# A nanobody against an anti-sigma factor antagonist

A threonine at the end of a helix sits in the middle of this site on a bacterial anti-sigma factor antagonist. All three CDRs of the starting nanobody touch it, and one hydrogen bonds to its backbone. Nobody has measured binding here: the structures and outcomes alike are computed predictions.

Target sequence: MKIKSRIDESIAILEIEGSLSSEEKLIFEKEINQYVEKKLNLVLDLSKVTFIDSTTLGSLVKYYSIYRKENKHILMASINRQIYDVFQLTGIAKQIQIFDSTQKAIDFIRGS

Starting nanobody: EVQLVESGGGLVQAGGSLRLSCVASGITISGHLLAWYRQPPGNERDWVATIIDEYTFYADSVKGRFTVSRDNAKNTLYLQMNSLEPEDTATYYCWDNDSQIWGQGTLVTVSS

Folding the sequences together gives this model.
């Protein structure tokens, strides 16, 4: 798993590549926690994510809860069909907002 | 072999309650993402509820009436259904994300 991050006018954007599995959980959470501590809205670009398991789905749900309590956004963007099907089957798509592109997620944050 | 076996379905009058159980064998469900689905007669299978760790999510149509829970010691997933309506009539399935296995279903019929 590889993570590239940038900040675009007070929005953190994390581009995640590869598998999100239990072995990668600590690295994934460590990266997100930096932006939680900075109180920045977060967009996860999942365009290069190939797999996600229940442990990492649980992590996403945890951070969604944290961000909601802080009145901040954590948004998902650019998921492929396989990951979209996982989010639909698990019911997570009903809780966490998913956007066609990172730019649309950014636009949503700035227009809210 | 891995199996999920639902039970607890039956005929109940509107306003009544039922508790569904889903017993897993051949796997340990601790840490798994588990879900309930339902398929009304002649319709597609609809997501009902999901549990992962301490987090639960519900379809809007059942929120406040249904509660998903689990007992890891008994390797069992539960669905408590209160204030049942005729529209809740369906075959209810449990699903385990990690094994990708569905149960065989249990029929719930709610009479008006």
């Amino acid at each position: 798993m590889k993570i590239k991050s940038r900040i675009d006018e007070s929005i953190a954007i994390l581009e995640i590549e590869g598998s999100l599995s239990s072995e990668e959980k600590l690295i994934f959470e460590k990266e997100i926690n930096q932006y939680v501590e900075k109180k920045l809205n977060l967009v996860l670009d999942l365009s290069k994510v190939t797999f996600i398991d229940s442990t990492t789905l649980g992590s996403l749900v945890k951070y969604y809860s944290i961000y909601r309590k802080e009145n901040k956004h954590i948004l998902m963007a650019s998921i492929n069909r396989q990951i979209y099907d996982v989010f639909q089957l698990t019911g997570i798509a009903k809780q966490i907002q998913i956007f066609d592109s990172t730019q649309k997620a950014i636009d949503f944050i700035r227009g809210s | 072999e891995v199996q999920l076996v639902e039970s607890g379905g039956g005929l109940v009058q509107a306003g009544g309650s039922l508790r569904l159980s889903c017993v897993a064998s051949g796997i340990t469900i601790s840490g798994h993402l588990l879900a309930w689905y339902r398929q009304p007669p002649g319709n597609e299978r609809d997501w009902v509820a999901t549990i992962i760790d301490e987090y639960t999510f519900y379809a809007d149509s059942v929120k406040g009436r249904f509660t998903v829970s689990r007992d890891n010691a008994k390797n069992t997933l539960y669905l408590q259904m209160n204030s049942l309506e005729p529209e809740d009539t369906a075959t209810y399935y449990c699903w385990d994300n990690d094994s990708q296995i569905w149960g065989q279903g249990t029929l719930v019929t709610v009479s008006s």

Numbering runs sequentially along each chain, without an antibody scheme. The threonine is target Thr90, next to Leu89, and a second target helix contributes Ser54, Leu57, Gly58 and Val61. Each mutant is made from the incumbent, the best design so far, and compared with it.

## The CDR2 edge and the Leu89 patch

With histidine in place of the binder's Tyr58, in CDR2, the nanobody is predicted to bind worse. The tyrosine only grazes target Gln95, and the mutant cannot be placed reliably, so the contacts do not explain the loss.

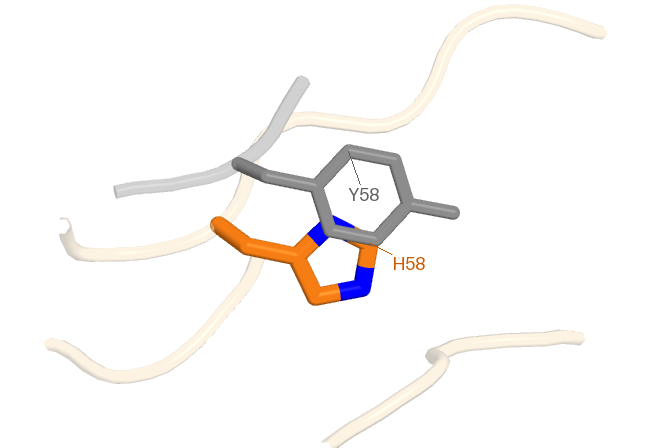
Histidine (orange) in place of binder Tyr58 (gray), with no target residue, blue in other close-ups, near enough to draw. In every panel, a dashed line is a polar contact in that particular model; the text goes by what most predictions agree on, which may be fewer bonds.

Relative to the incumbent, glutamate in place of Trp95 in CDR3 seems to strongly disfavor the modelled complex. The tryptophan lies against target Leu89 and Thr90, while the mutant has no dependable pose. A charged carboxylate is probably a poor substitute for a broad ring over a leucine.

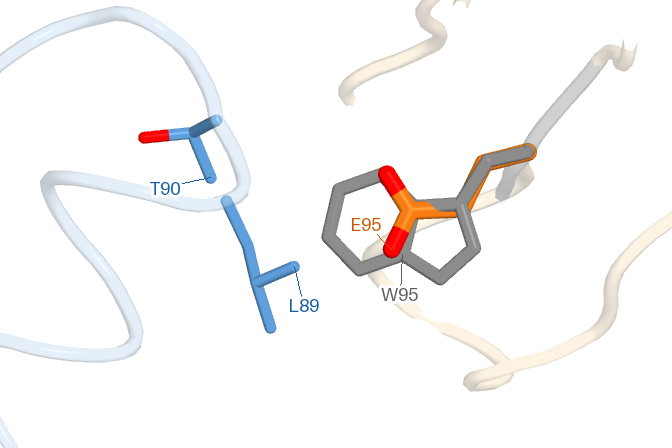
Glutamate in place of binder Trp95, laid onto the earlier design's pose, beside target Leu89 and Thr90.

Glutamine in place of the binder's Tyr58 makes predicted binding weaker. Again the pose is uncertain. Since both replacements hurt at a position that hardly meets the target, the tyrosine may be supporting the nanobody's own structure.

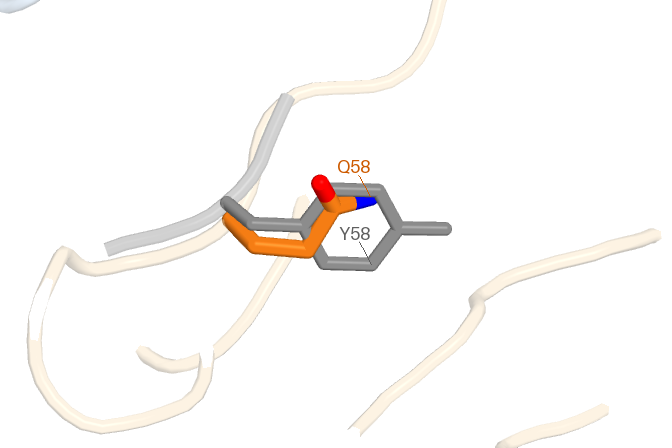
Glutamine in place of binder Tyr58, with no target residue close enough to show.

With tyrosine in place of Trp95, the binder is expected to hold the target less well, and its placement is unresolved. The penalty is milder than glutamate's, which suggests that a smaller aromatic ring partly replaces the indole over target Leu89 and Thr90.

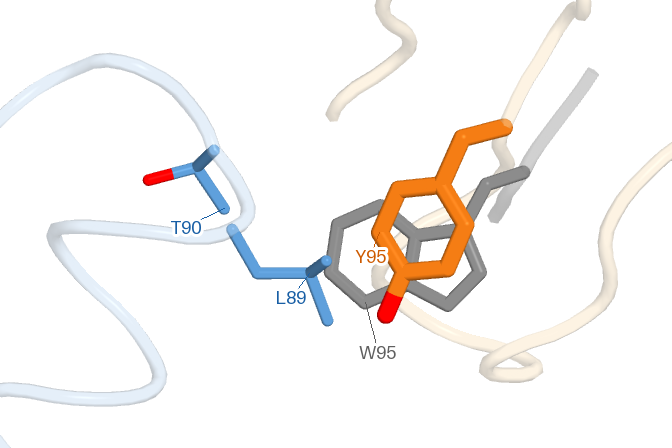
Tyrosine in place of binder Trp95, beside target Leu89 and Thr90.

## CDR1 between the helices

Tryptophan in place of Leu33 in CDR1 appears to leave complex formation far less favorable in the prediction. The leucine bridges target Leu57 and Thr90, and its backbone hydrogen bonds to target Ser54. No trustworthy pose emerges for the mutant, perhaps because an indole is too large for that space.

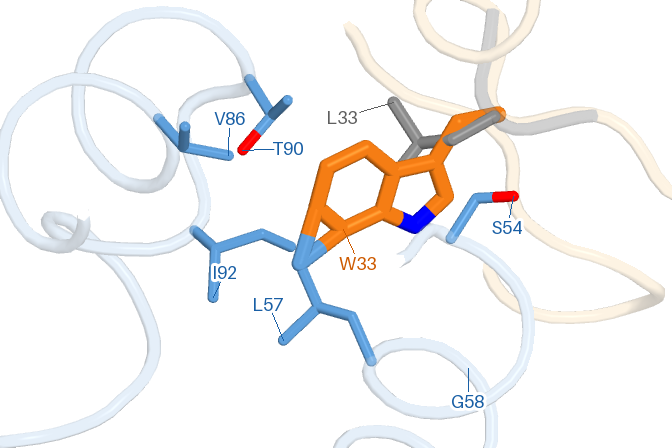
Tryptophan in place of binder Leu33, among target Ser54, Leu57, Gly58, Val86, Thr90 and Ile92.

Glutamine in place of the binder's Leu33 makes computed binding much weaker, also without a settled pose. Glutamine is close to leucine in size, so bulk cannot be the whole story. Burying a polar amide against target Leu57 is likely costly.

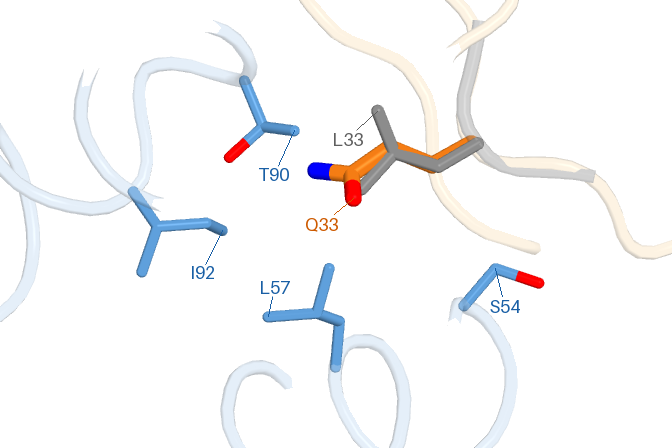
Glutamine in place of binder Leu33, near target Ser54, Leu57, Thr90 and Ile92.

## CDR3 around Thr90

With phenylalanine in place of Asn97 in CDR3, the nanobody is predicted to bind far better, and this mutant becomes the incumbent. The asparagine hydrogen bonds to target Ser54 and touches Thr90. The ring gives up that bond, keeps Thr90 and reaches target Asp53, Leu57 and Val86, while binder Asp98 gains a bond to the Ser54 backbone. Covering the nonpolar leucine and valine probably drives the gain.

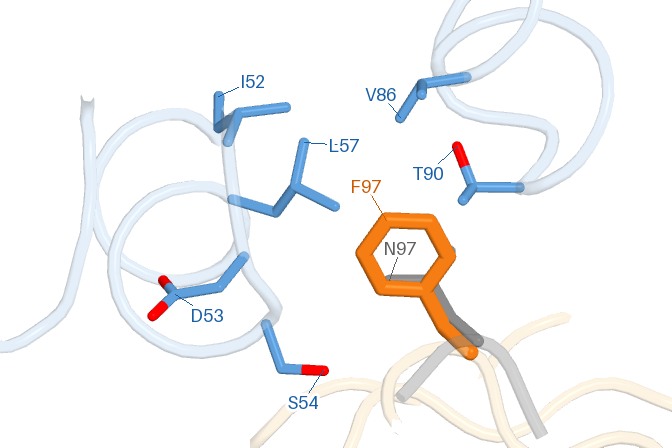
Phenylalanine in place of binder Asn97, among target Asp53, Ser54, Leu57, Val86 and Thr90.

Against this new incumbent, valine in place of the binder's Trp95 seems to disfavor the modelled complex sharply. Its pose is unreliable, but valine is presumably too short to cover target Leu89 and Thr90 as tryptophan does. Being hydrophobic is apparently not enough here.

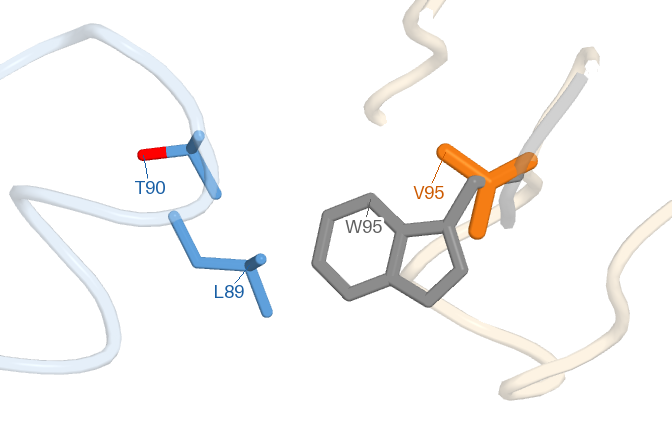
Valine in place of binder Trp95, beside target Leu89 and Thr90.

## Along the Ser54 helix

Methionine in place of the binder's Asp53, in CDR2, makes predicted binding about the same, so the aspartate stays. Methionine rests on target Gly58, which aspartate only brushes. Elsewhere, binder Trp47 gains contact with target Thr90 and binder Ile52 with target Leu57, but binder Leu33, Trp95 and Phe97 each lose some packing. These shifts may simply cancel.

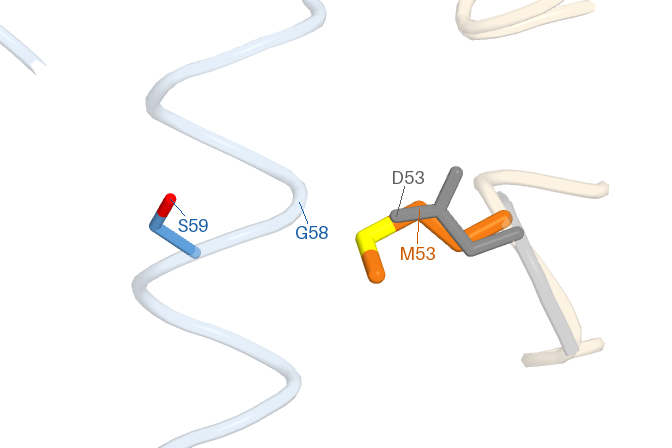
Methionine in place of binder Asp53, near target Gly58 and Ser59.

With serine in place of Asp98 in CDR3, the nanobody is expected to bind about as well, and the mutation is not kept. Serine still hydrogen bonds to target Ser54, though the bond to its backbone goes, as does the one from binder Leu33. Binder Phe97 takes over the packing against Ser54. The negative charge looks dispensable.

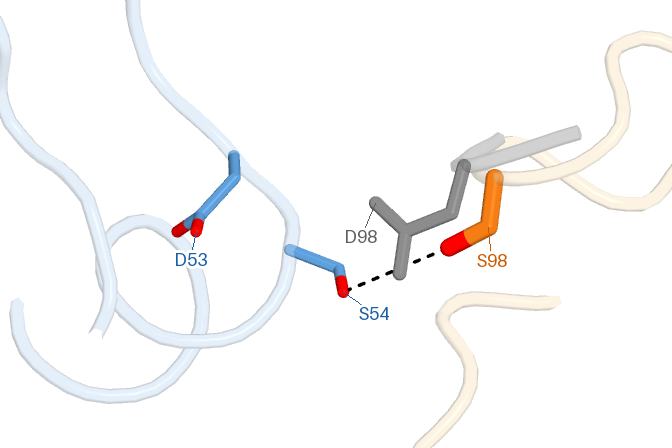
Serine in place of binder Asp98, beside target Asp53 and Ser54.

Relative to the incumbent, histidine in place of the binder's Phe97 seems to disfavor the computed complex. Histidine retains target Asp53, Leu57 and Val86 and hydrogen bonds to the backbone of target Ile52, but loses Thr90. Binder Trp47 picks up target Leu89 and Thr90 as Trp95 lets go of Leu89. The new bonds apparently do not repay burying a more polar ring.

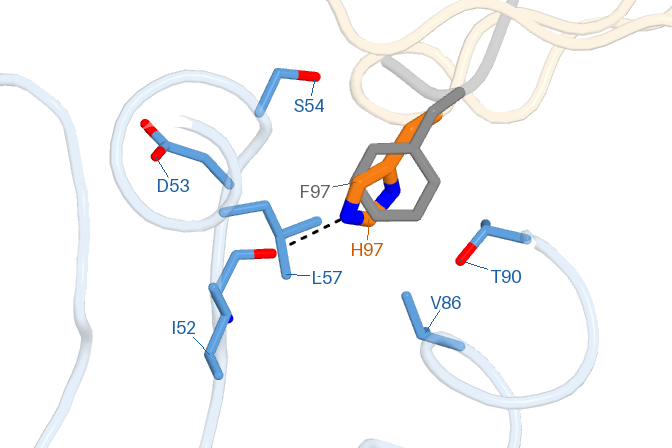
Histidine in place of binder Phe97, among target Ile52, Asp53, Leu57, Val86 and Thr90.

Threonine in place of the binder's Ile52, in CDR2, makes predicted binding weaker. Isoleucine spans target Ser54, Gly58 and Val61 along one helix face, whereas threonine reaches only Gly58. Backbone hydrogen bonds around Ser54 also go, despite added packing from binder Phe57 and Phe97. The longer, nonpolar side chain probably better fills the hollow over the glycine.

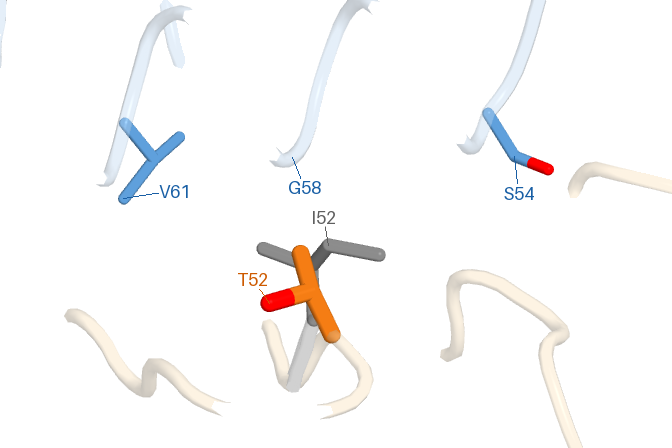
Threonine in place of binder Ile52, facing target Ser54, Gly58 and Val61.

With glutamine in place of its Phe97, the nanobody is predicted to bind far worse. Glutamine hydrogen bonds to target Ser54, as the original asparagine does, and touches Leu57 and Thr90, but misses Asp53 and Val86. Both amides fare poorly, which argues that a nonpolar ring is worth more here than that bond.

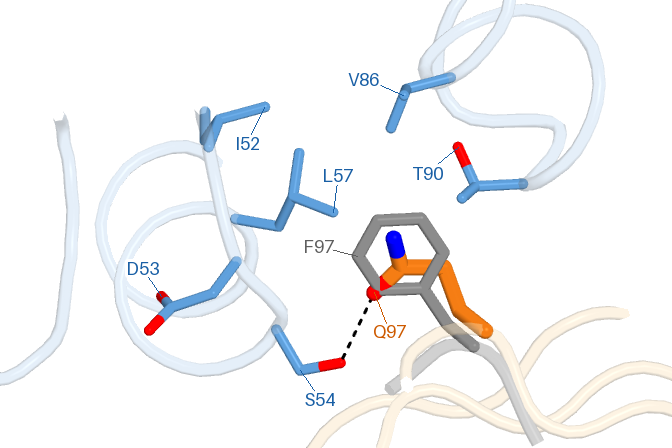
Glutamine in place of binder Phe97, among target Asp53, Ser54, Leu57, Val86 and Thr90.

## The Val61 flank and the CDR1 contact

Tyrosine in place of Phe57 in CDR2 seems to make the modelled complex less favorable than the incumbent's. Both rings lie on target Val61 and Gln95, so the contacts offer no explanation. The added hydroxyl may lose water without finding a partner.

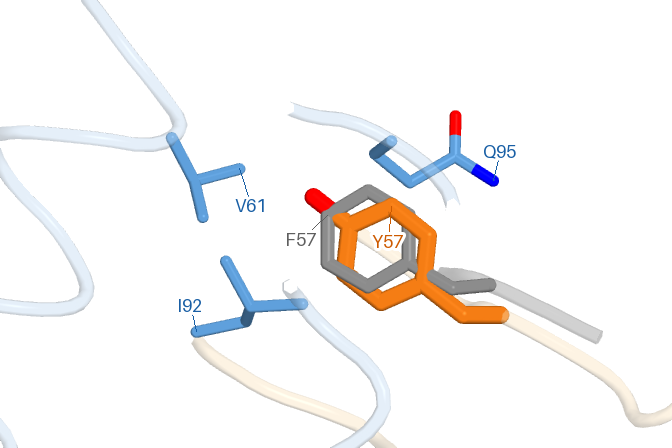
Tyrosine in place of binder Phe57, near target Val61, Ile92 and Gln95.

Isoleucine in place of the binder's Leu33 makes computed binding weaker. It keeps target Leu57 and Thr90, but meets Ser54 without the backbone hydrogen bond. The neighbors shift too: binder Ile52 trades target Gly58 for Ile92, and binder Asp98 loses its bond to the Ser54 backbone. Branching closer to the main chain plausibly spoils a snug fit.

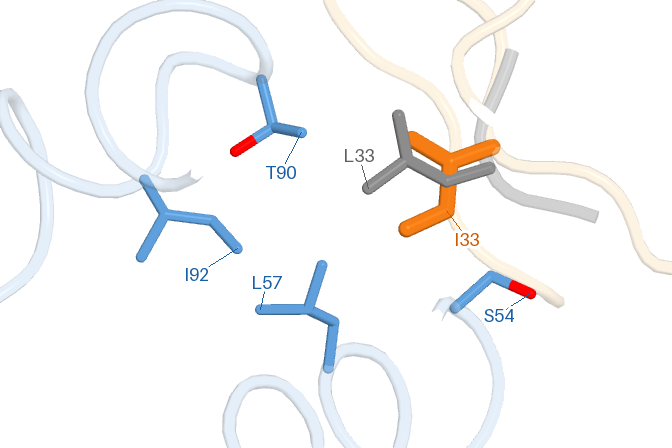
Isoleucine in place of binder Leu33, near target Ser54, Leu57, Thr90 and Ile92.

With leucine in place of its Phe57, the nanobody is predicted to bind better, and the mutation is kept. Leucine holds target Val61 and Gln95 and adds Tyr64 and Ile92. Binder Tyr58 gains a backbone hydrogen bond to Gln95, although binder Leu33 and Asp98 each lose a bond with target Ser54. The smaller side chain may let this edge of CDR2 settle closer.

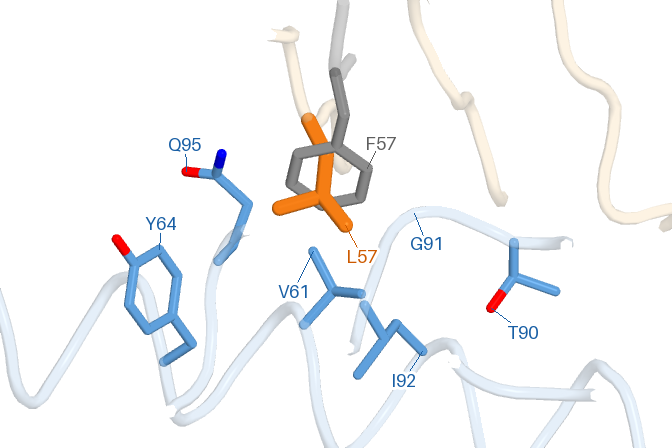
Leucine in place of binder Phe57, among target Val61, Tyr64, Ile92 and Gln95.

## The whole interface

The best design carries phenylalanine in place of Asn97 and leucine in place of Phe57. It is predicted to bind far better than the starting nanobody, with a confidently modelled interface.

Final nanobody: EVQLVESGGGLVQAGGSLRLSCVASGITISGHLLAWYRQPPGNERDWVATIIDEYTLYADSVKGRFTVSRDNAKNTLYLQMNSLEPEDTATYYCWDFDSQIWGQGTLVTVSS

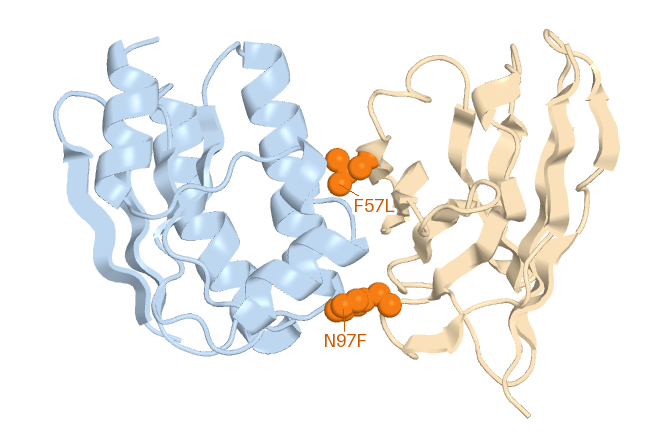
The final complex, with the target pale blue, the binder pale orange, and binder Leu57 and Phe97 as orange spheres.

The predictions favor well-fitted nonpolar side chains around target Thr90 and along the neighboring helix. On the binder, that means phenylalanine at 97 over target Leu57 and Val86, tryptophan at 95 over Leu89, and leucine at 33 between the helices. In CDR2, they favor isoleucine at 52 over target Gly58, leucine at 57 against Val61 and Ile92, and keeping Tyr58. Binder Tyr37 and Thr50 hydrogen bond to the target backbone but remain untested, while positions 53 and 98 tolerate methionine and serine, respectively.

The predictions discourage polar replacements at binder positions 33, 52 and 97, even when a hydrogen bond comes with them. They also argue against smaller or charged residues at 95, tyrosine at 57, and extra bulk or altered branching at 33.